# A nanobody against pimeloyl-ACP methyl ester carboxylesterase

The target is a bacterial pimeloyl-ACP methyl ester carboxylesterase.

Target sequence: MADRAAVVMLHGIGADARLWQPQAGSFAARGYRPVPLDFPGYGARPPVEAMDFEGLAADVEAAIAERGLERVVLLGHSMGGMVAQTLLRRRPDAYAAAILCATSPAFGNPSGEFQQKFVAARLKPLDEGRSMADMAEENFSHLTGPAGAGTPWRGHAIAVLGSTPSPTFRAAVRCLVTFDERASLGAIRVPVLCLAGEVDTNAPAPVMERMAGKIPGAEYRCMAGVGHLPNIEAPEAFDTIVLDFLDRHLPRNDTNERTA

Starting nanobody, numbered sequentially along the chain: QVQLQESGGGLVQAGGSLRLSCAASGSINSNSVMGWYRQAPGKQRELVAAITSGGSTVYANSVKGRFTISRDNAANTVYLQMNSLKPEDTAVYYCNVDDFENPYYEEDYWGQGTQVTVSS

Here is the predicted structure of the unmutated complex.
């Protein structure tokens, strides 16, 4: 049976492709091919000392081409949402749809005082000899909200958050503060869902809502009690919201009708 | 507090030209994004054009080749030159300044709008 679309899943700054594991079965069951990708420096890929958004976008484009994917949905979380925005600027009508999850249209100017302090604060524990593994449980706790308290994926997420190589995390933090796609949002020509966590302190819901207002026809959803990891904290609600969005915007098989 | 005032709207025949301007009062960030949006009756507000402080531009497909956005950073003013106007361009045109300082606090300022009416 042909897939309705391939869903290319793009992880955030401290994760890798495995953070999408909760979505694999549910997306496949609805006829979508899950395609979680590792960015350079993550997962089985060698650590990196530098990265930029153009390079990250080109790597995703190459992965799409190499796999022969034709109908592509972008699902980007956090930094992966920023890469999705970069992809949409480069080719604003090439994708079937996009989901921008817990992300931002801009992070800054790397010479700015806020950005310099942000980088210093994120790198300080590594400079002091702590590893990402040492901090993973604390990071999970700070990233998640009350809706995630009972998630069966806690242990999995902590393992993934702890696996990021220190050089890669340093490069990613420096890359993050260079991001700005605000000017291109209005030129996006594909269906977009902006999905926020209500209590996310890293990617605040009001910023996500304003971003949706700049993207033509974009839908906005905010998940109650959810922090920065919606697909981990509330996987069933996340899947329902995303898959219902995709079903509304993508062609059905030869039956020609959507079943209730 | 930033205030935006649009000017230059009006009634024009199809094929004509108008130039909109929007001056920002107050202090805006050097990395702000300025733009023009429009809203026709019964339709959602849509991007017309946007410009970064560095001069990079984005246009809606419906206006490419006919409209030109520009800005004067020293005057905190954004312009929209509208040529070859069509009745479909009839709308209220809004100036926007997206004044970014950091990802947690973003100021989004809008003007009151100026009417552009293109008669056939």
């Amino acid at each position: 049976m042909a897939d309705r679309a391939a869903v290319v899943m793009l992880h955030g700054i401290g994760a890798d492709a495995r953070l999408w594991q909760p979505q694999a079965g549910s997306f496949a069951a609805r006829g979508y091919r899950p395609v979680p990708l590792d960015f350079p420096g993550y997962g089985a890929r060698p650590p990196v000392e530098a990265m930029d958004f153009e390079g990250l976008a080109a790597d995703v484009e190459a992965a799409i081409a190499e796999r022969g994917l034709e109908r592509v949905v972008l699902l980007g979380h956090s930094m992966g949402g920023m890469v999705a925005q970069t992809l949409l600027r480069r080719r604003p009508d090439a994708y079937a749809a996009a989901i921008l999850c817990a992300t931002s249209p801009a992070f800054g100017n790397p010479s700015g005082e806020f950005q310099q302090k942000f980088v210093a604060a994120r790198l300080k524990p590594l400079d002091e000899g702590r590893s990402m593994a040492d901090m993973a449980e604390e990071n999970f706790s700070h990233l998640t909200g009350p809706a995630g308290a009972g998630t069966p994926w806690r242990g999995h997420a902590i393992a993934v958050l702890g696996s990021t190589p220190s050089p890669t995390f340093r490069a990613a933090v420096r890359c993050l503060v260079t991001f700005d796609e605000r000017a291109s949002l209005g030129a996006i020509r594909v269906p977009v869902l902006c999905l926020a966590g209500e209590v996310d302190t890293n990617a605040p819901a009001p910023v996500m809502e304003r971003m949706a207002g700049k993207i033509p026809g974009a839908e906005y959803r905010c998940m109650a009690g959810v922090g920065h990891l919606p697909n981990i904290e509330a996987p069933e609600a996340f899947d329902t919201i995303v898959l219902d969005f995709l079903d509304r915007h993508l062609p059905r098989n030869d039956t020609n009708e959507r079943t209730a | 507090q930033v205030q935006l005032q649009e000017s230059g709207g009006g009634l024009v025949q199809a094929g004509g030209s108008l130039r909109l301007s929007c001056a920002a009062s107050g202090s805006i960030n050097s990395n702000s994004v300025m733009g023009w949006y429009r809203q026709a009756p019964g339709k959602q507000r849509e991007l017309v054009a946007a410009i970064t402080s560095g001069g990079s531009t984005v246009y809606a497909n419906s206006v490419k080749g006919r409209f030109t956005i520009s800005r004067d950073n020293a005057a905190n003013t954004v312009y929209l030159q509208m040529n070859s106007l069509k009745p479909e361009d009839t709308a209220v045109y809004y100036c926007n300044v997206d004044d970014f300082e950091n990802p947690y606090y973003e100021e989004d300022y809008w003007g009151q709008g100026t009417q552009v009416t293109v008669s056939s």

All structures and effects on binding described here are computed predictions, not laboratory measurements.

## CDR1 and CDR3 around target Arg182

In terms of predicted binding, Val33→Tyr makes the binder inferior to the starting design. In CDR1, tyrosine rests against target Arg182 and Ala183 as valine does, but binder Ala50 loses contact with Ala183. The ring may be too bulky to let its neighbor settle, and Val33 stays.

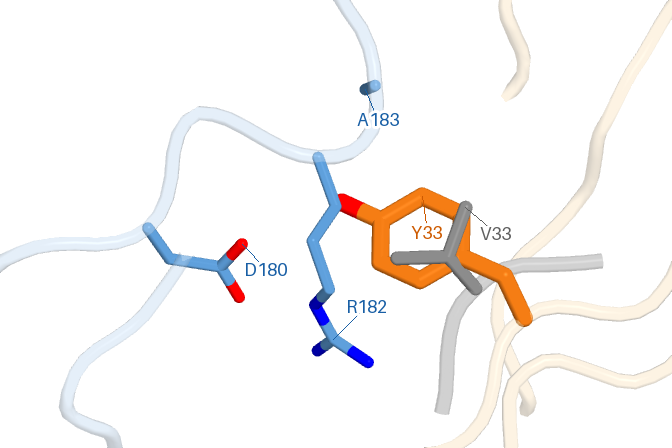
Val33→Tyr beside target Asp180, Arg182 and Ala183, with the old side chain gray, the new one orange and the target's residues blue. Here and below, any dashes link polar atoms that lie close in one sampled model; a bond that most other predictions lack is treated as absent in the text.

Within CDR3, Glu106→Gly increases the binder's predicted affinity. The glutamate only grazes target Pro105, Arg182, Val207 and Arg210. Without it, binder Asp98 gains a salt bridge to Arg210 and lies against Arg182, while binder Phe100 leaves target Phe107 and Gly108 and meets Arg210. Removing a poorly engaged side chain may let the loop settle closer to the arginines. This variant becomes the best design so far.

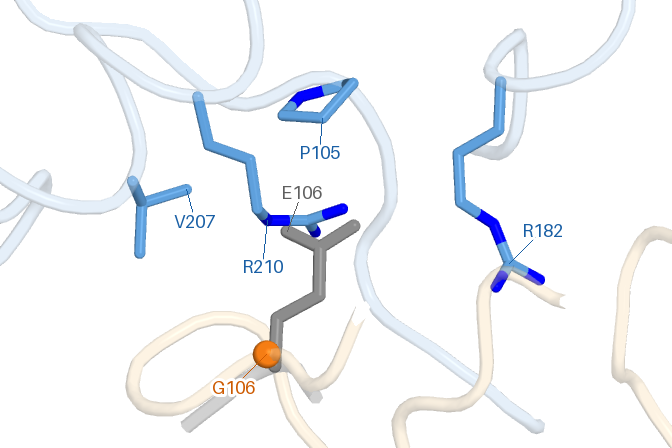
Glu106→Gly near target Pro105, Arg182, Val207 and Arg210.

Introduced into that design, Phe100→Trp produces no net change in modelled binding. The larger ring trades contact with target Arg210 for Pro105, Ala106, Arg182 and Val207, and hydrogen-bonds to the Ala106 backbone. The backbone of binder Gly106 also bonds to Arg210. More contact does not necessarily mean better recognition, and Phe100 is kept.

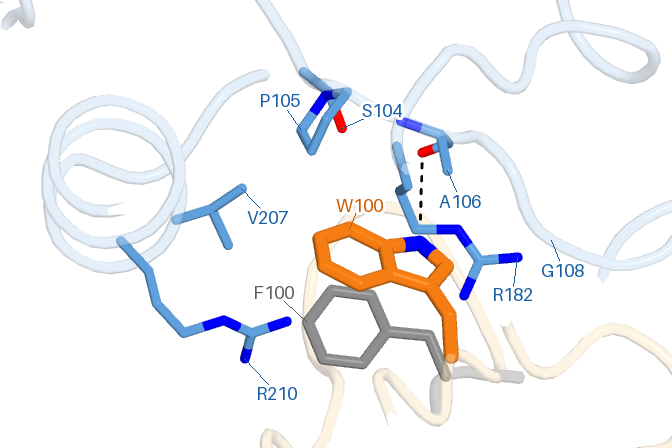
Phe100→Trp among target Ser104, Pro105, Ala106, Arg182, Val207 and Arg210.

The variant with Asn31→Arg and Ser32→Thr is expected to bind about as tightly as the best design so far. Arginine preserves the contact with target Asn109 and the backbone hydrogen bond to Arg182, and adds a bond to the backbone of target Gly108. Threonine loses serine's faint contact with Arg182. Neither CDR1 mutation is carried forward.

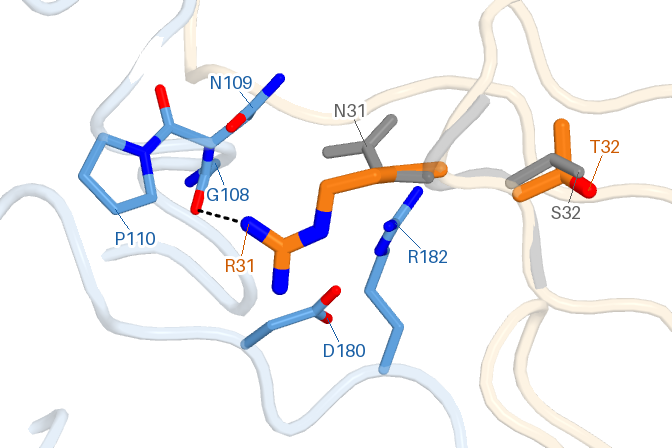
Asn31→Arg and Ser32→Thr near target Gly108, Asn109 and Arg182.

## The helix at target Ala183 and Ser184

In the Val33→Gln variant, the binder's predicted hold on the target is much weaker. Glutamine still lies against target Arg182 and Ala183, but binder Val58 loses target Ser184. Binder Asp98 and Phe100 both let go of target Arg210, although the Gly106 backbone gains a bond to it. Together with the tyrosine result, this suggests that position 33 needs a compact, nonpolar side chain, so valine remains.

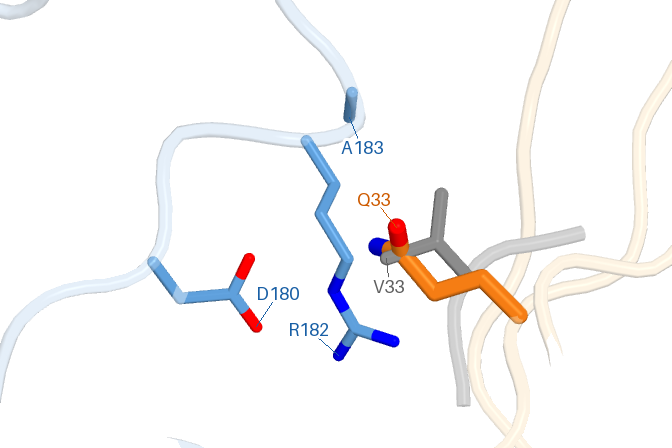
Val33→Gln beside target Asp180, Arg182 and Ala183.

For target binding, Val58→Ala in CDR2 presumably leaves the binder inferior to the best design so far. Valine covers target Ala183 and Ser184, which alanine scarcely reaches. Binder Asn96 loses its hydrogen bond to target Lys214, and Asp98 its packing against Arg182. Target Arg189 gains a bond from binder Asn61 but also comes near the like charge of binder Lys64. Valine is retained, and its bulk probably helps seat the binder on this helix.

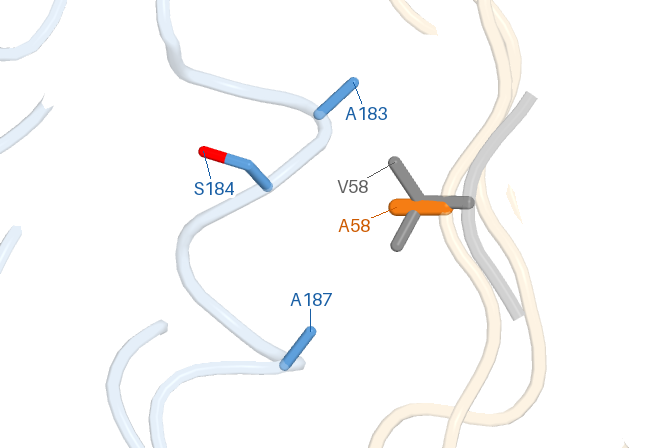
Val58→Ala facing target Ala183, Ser184 and Ala187.

## CDR3 beside target Val207, Arg210 and Lys214

Together, Asp99→Asn and Phe100→Gln increase the computed affinity. Position 99 only brushes target Arg182 with either residue. Where phenylalanine leans on target Arg210, glutamine hydrogen-bonds to it and to target Ser104, and lies against Arg182. An amide, able to both donate and accept hydrogen bonds, plausibly suits this polar site, though neither mutation is tested alone. Both enter the best design so far.

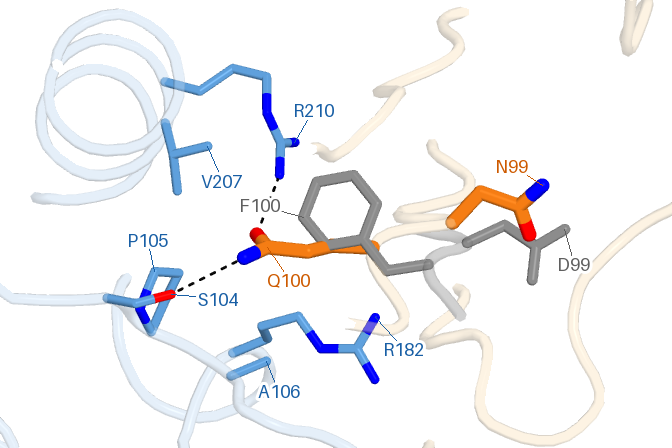
Asp99→Asn and Phe100→Gln near target Ser104, Arg182 and Arg210.

Added to this design, Tyr105→Thr brings no net change in predicted binding. Tyrosine just skims target Val207, and threonine skims Val207 and Arg210. The ring appears to contribute little, but the mutation is not adopted.

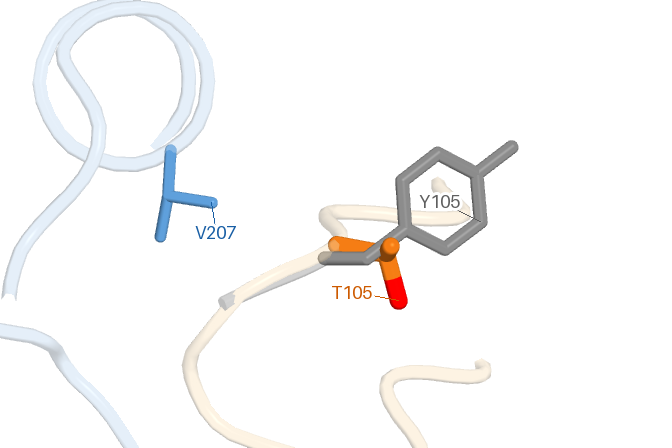
Tyr105→Thr near target Val207.

A variant combining Ile28→Val with Tyr105→Thr is modelled to bind about as tightly as the best design so far. Position 28, in CDR1, has no lasting target contact with either residue, and position 105 remains at the fringe of target Val207. Both seem peripheral, and the pair is set aside.

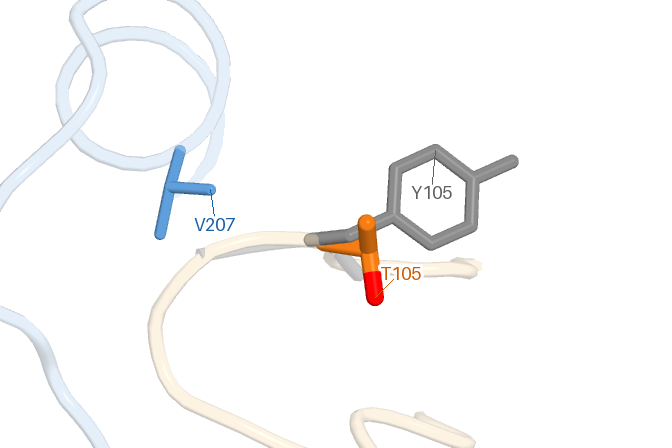
Tyr105→Thr, in the variant that also carries Ile28→Val, near target Val207.

With Asn96→Ile and Asp108→Tyr, the expected hold on the target is weaker. A hydrogen bond and a salt bridge to target Lys214 give way to simple packing. Tyrosine does bond to the backbone of target Arg210, but binder Gln100 loses its bond to that arginine and binder Trp110 leaves Lys214. Depriving the lysine of its polar partners is a likely cost, though the two mutations cannot be separated. Neither is kept.

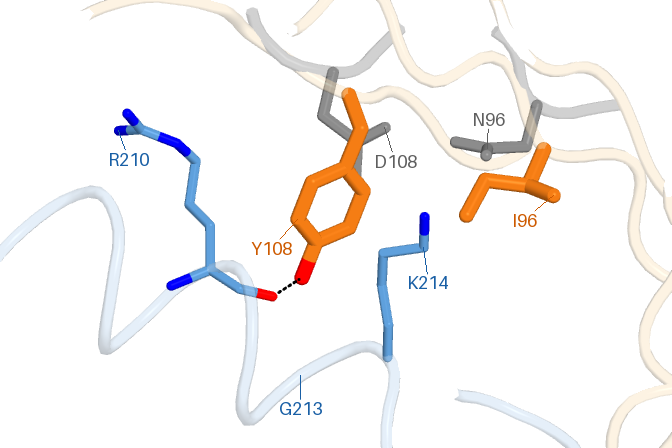
Asn96→Ile and Asp108→Tyr near target Arg210, Gly213 and Lys214.

## The CDR3 tip at target Phe107 and Phe114

In terms of predicted binding, Pro103→Ser with Tyr105→Phe makes the binder far inferior to the best design so far. Proline sits against target Phe107 and Phe114, whereas serine keeps only Phe107. Binder Gln100 also loses its bond to target Arg210. Position 105 is still marginal beside target Val207, which casts suspicion on the serine without proving it responsible. Both mutations are dropped.

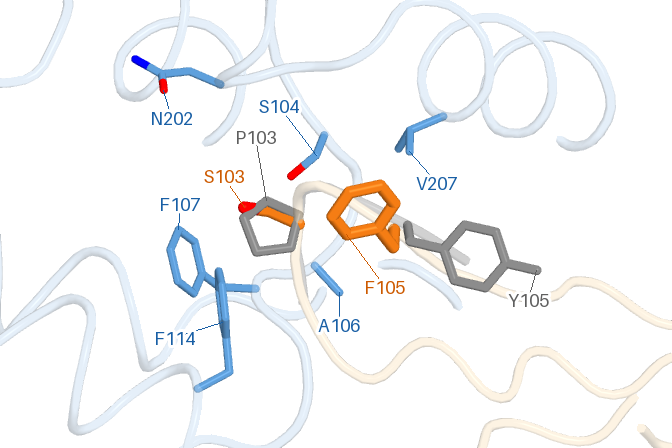
Pro103→Ser and Tyr105→Phe near target Phe107, Phe114 and Val207.

On its own, Pro103→Gly decreases the modelled affinity. Glycine loses target Phe114 and only grazes Phe107 and nearby residues, while binder Tyr104 gains contact with Phe107. Proline stays. It probably supplies both a nonpolar ring for the phenylalanines and a stiff backbone, which neither glycine nor serine offers.

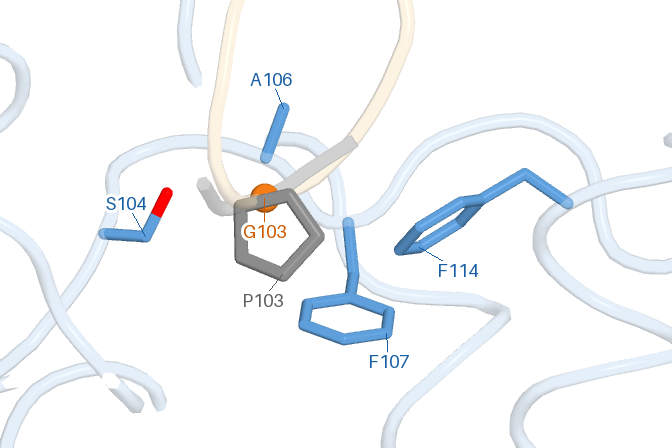
Pro103→Gly near target Ser104, Ala106, Phe107 and Phe114.

Introduced together, Asn102→Met and Asp108→Glu produce a predicted loss in binding. Methionine lies against target Phe114 just as asparagine does. Glutamate keeps the salt bridge to target Lys214, but packs against that lysine instead of Arg210. The longer acid may fit less well, although the methionine could also be responsible. The best design so far is unchanged.

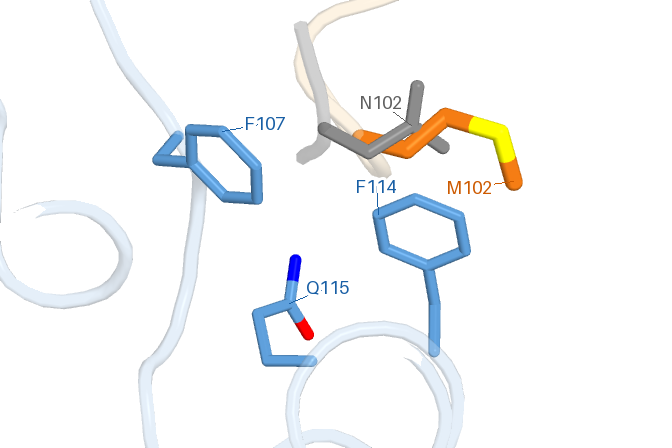
Asn102→Met near target Phe107, Phe114 and Gln115.

## The outer edge of CDR1

The variant with Ile28→Val and Asn29→Asp is predicted to bind more tightly than the best design so far, and replaces it. Neither position touches the target consistently before or after, and binder Trp110 loses contact with target Lys214, so the contacts do not explain the gain. Val28 brought no benefit alongside Thr105, which hints at a role for Asp29, but that mutation is never tested alone.

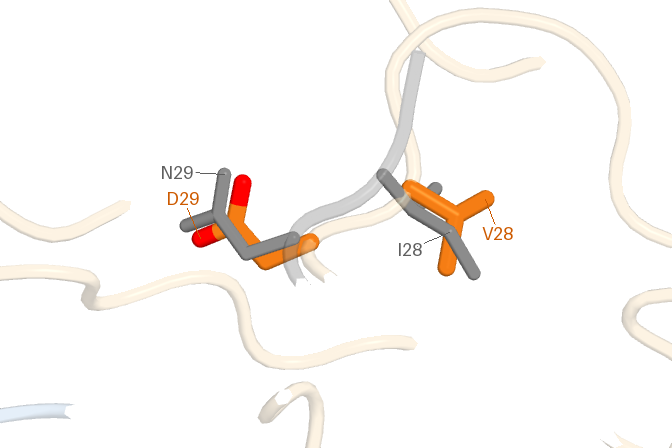
Ile28→Val and Asn29→Asp, with no target residue close enough to be drawn.

## What the target asks of a binder

The best design overall carries Ile28→Val, Asn29→Asp, Asp99→Asn, Phe100→Gln and Glu106→Gly. It is predicted to bind far better than the starting nanobody, with a confidently modelled interface.

Final sequence: QVQLQESGGGLVQAGGSLRLSCAASGSVDSNSVMGWYRQAPGKQRELVAAITSGGSTVYANSVKGRFTISRDNAANTVYLQMNSLKPEDTAVYYCNVDNQENPYYGEDYWGQGTQVTVSS

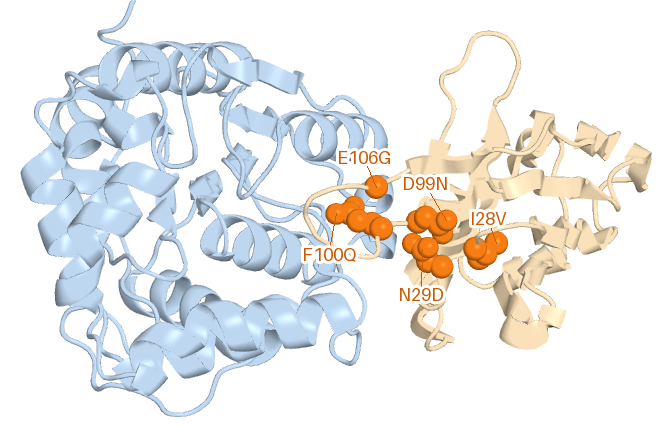
The final complex, with the target pale blue, the binder pale orange and the side chains that differ from the start as orange spheres.

The predictions favor acidic and polar partners for target Arg182, Arg210 and Lys214. In the final model, binder Asp98 forms salt bridges with each, and Asp108 with Arg210 and Lys214. Binder Gln100, adopted with Asn99, hydrogen-bonds to target Ser104, Ala106 and Arg210. Glycine is preferred to glutamate at binder position 106, so not every acid near these charges helps.

Elsewhere, the models favor close-fitting nonpolar residues: binder Val33 and Val58 over target Ala183, and binder Pro103 against target Phe107 and Phe114, flanked by binder Asn102 and Tyr104. Binder positions 28, 31, 32 and 105 appear more tolerant.

The changes to avoid, according to these predictions, are a larger or more polar residue at binder position 33, a smaller one at 58, loss of the proline at 103, and removal of the polar partners of target Lys214.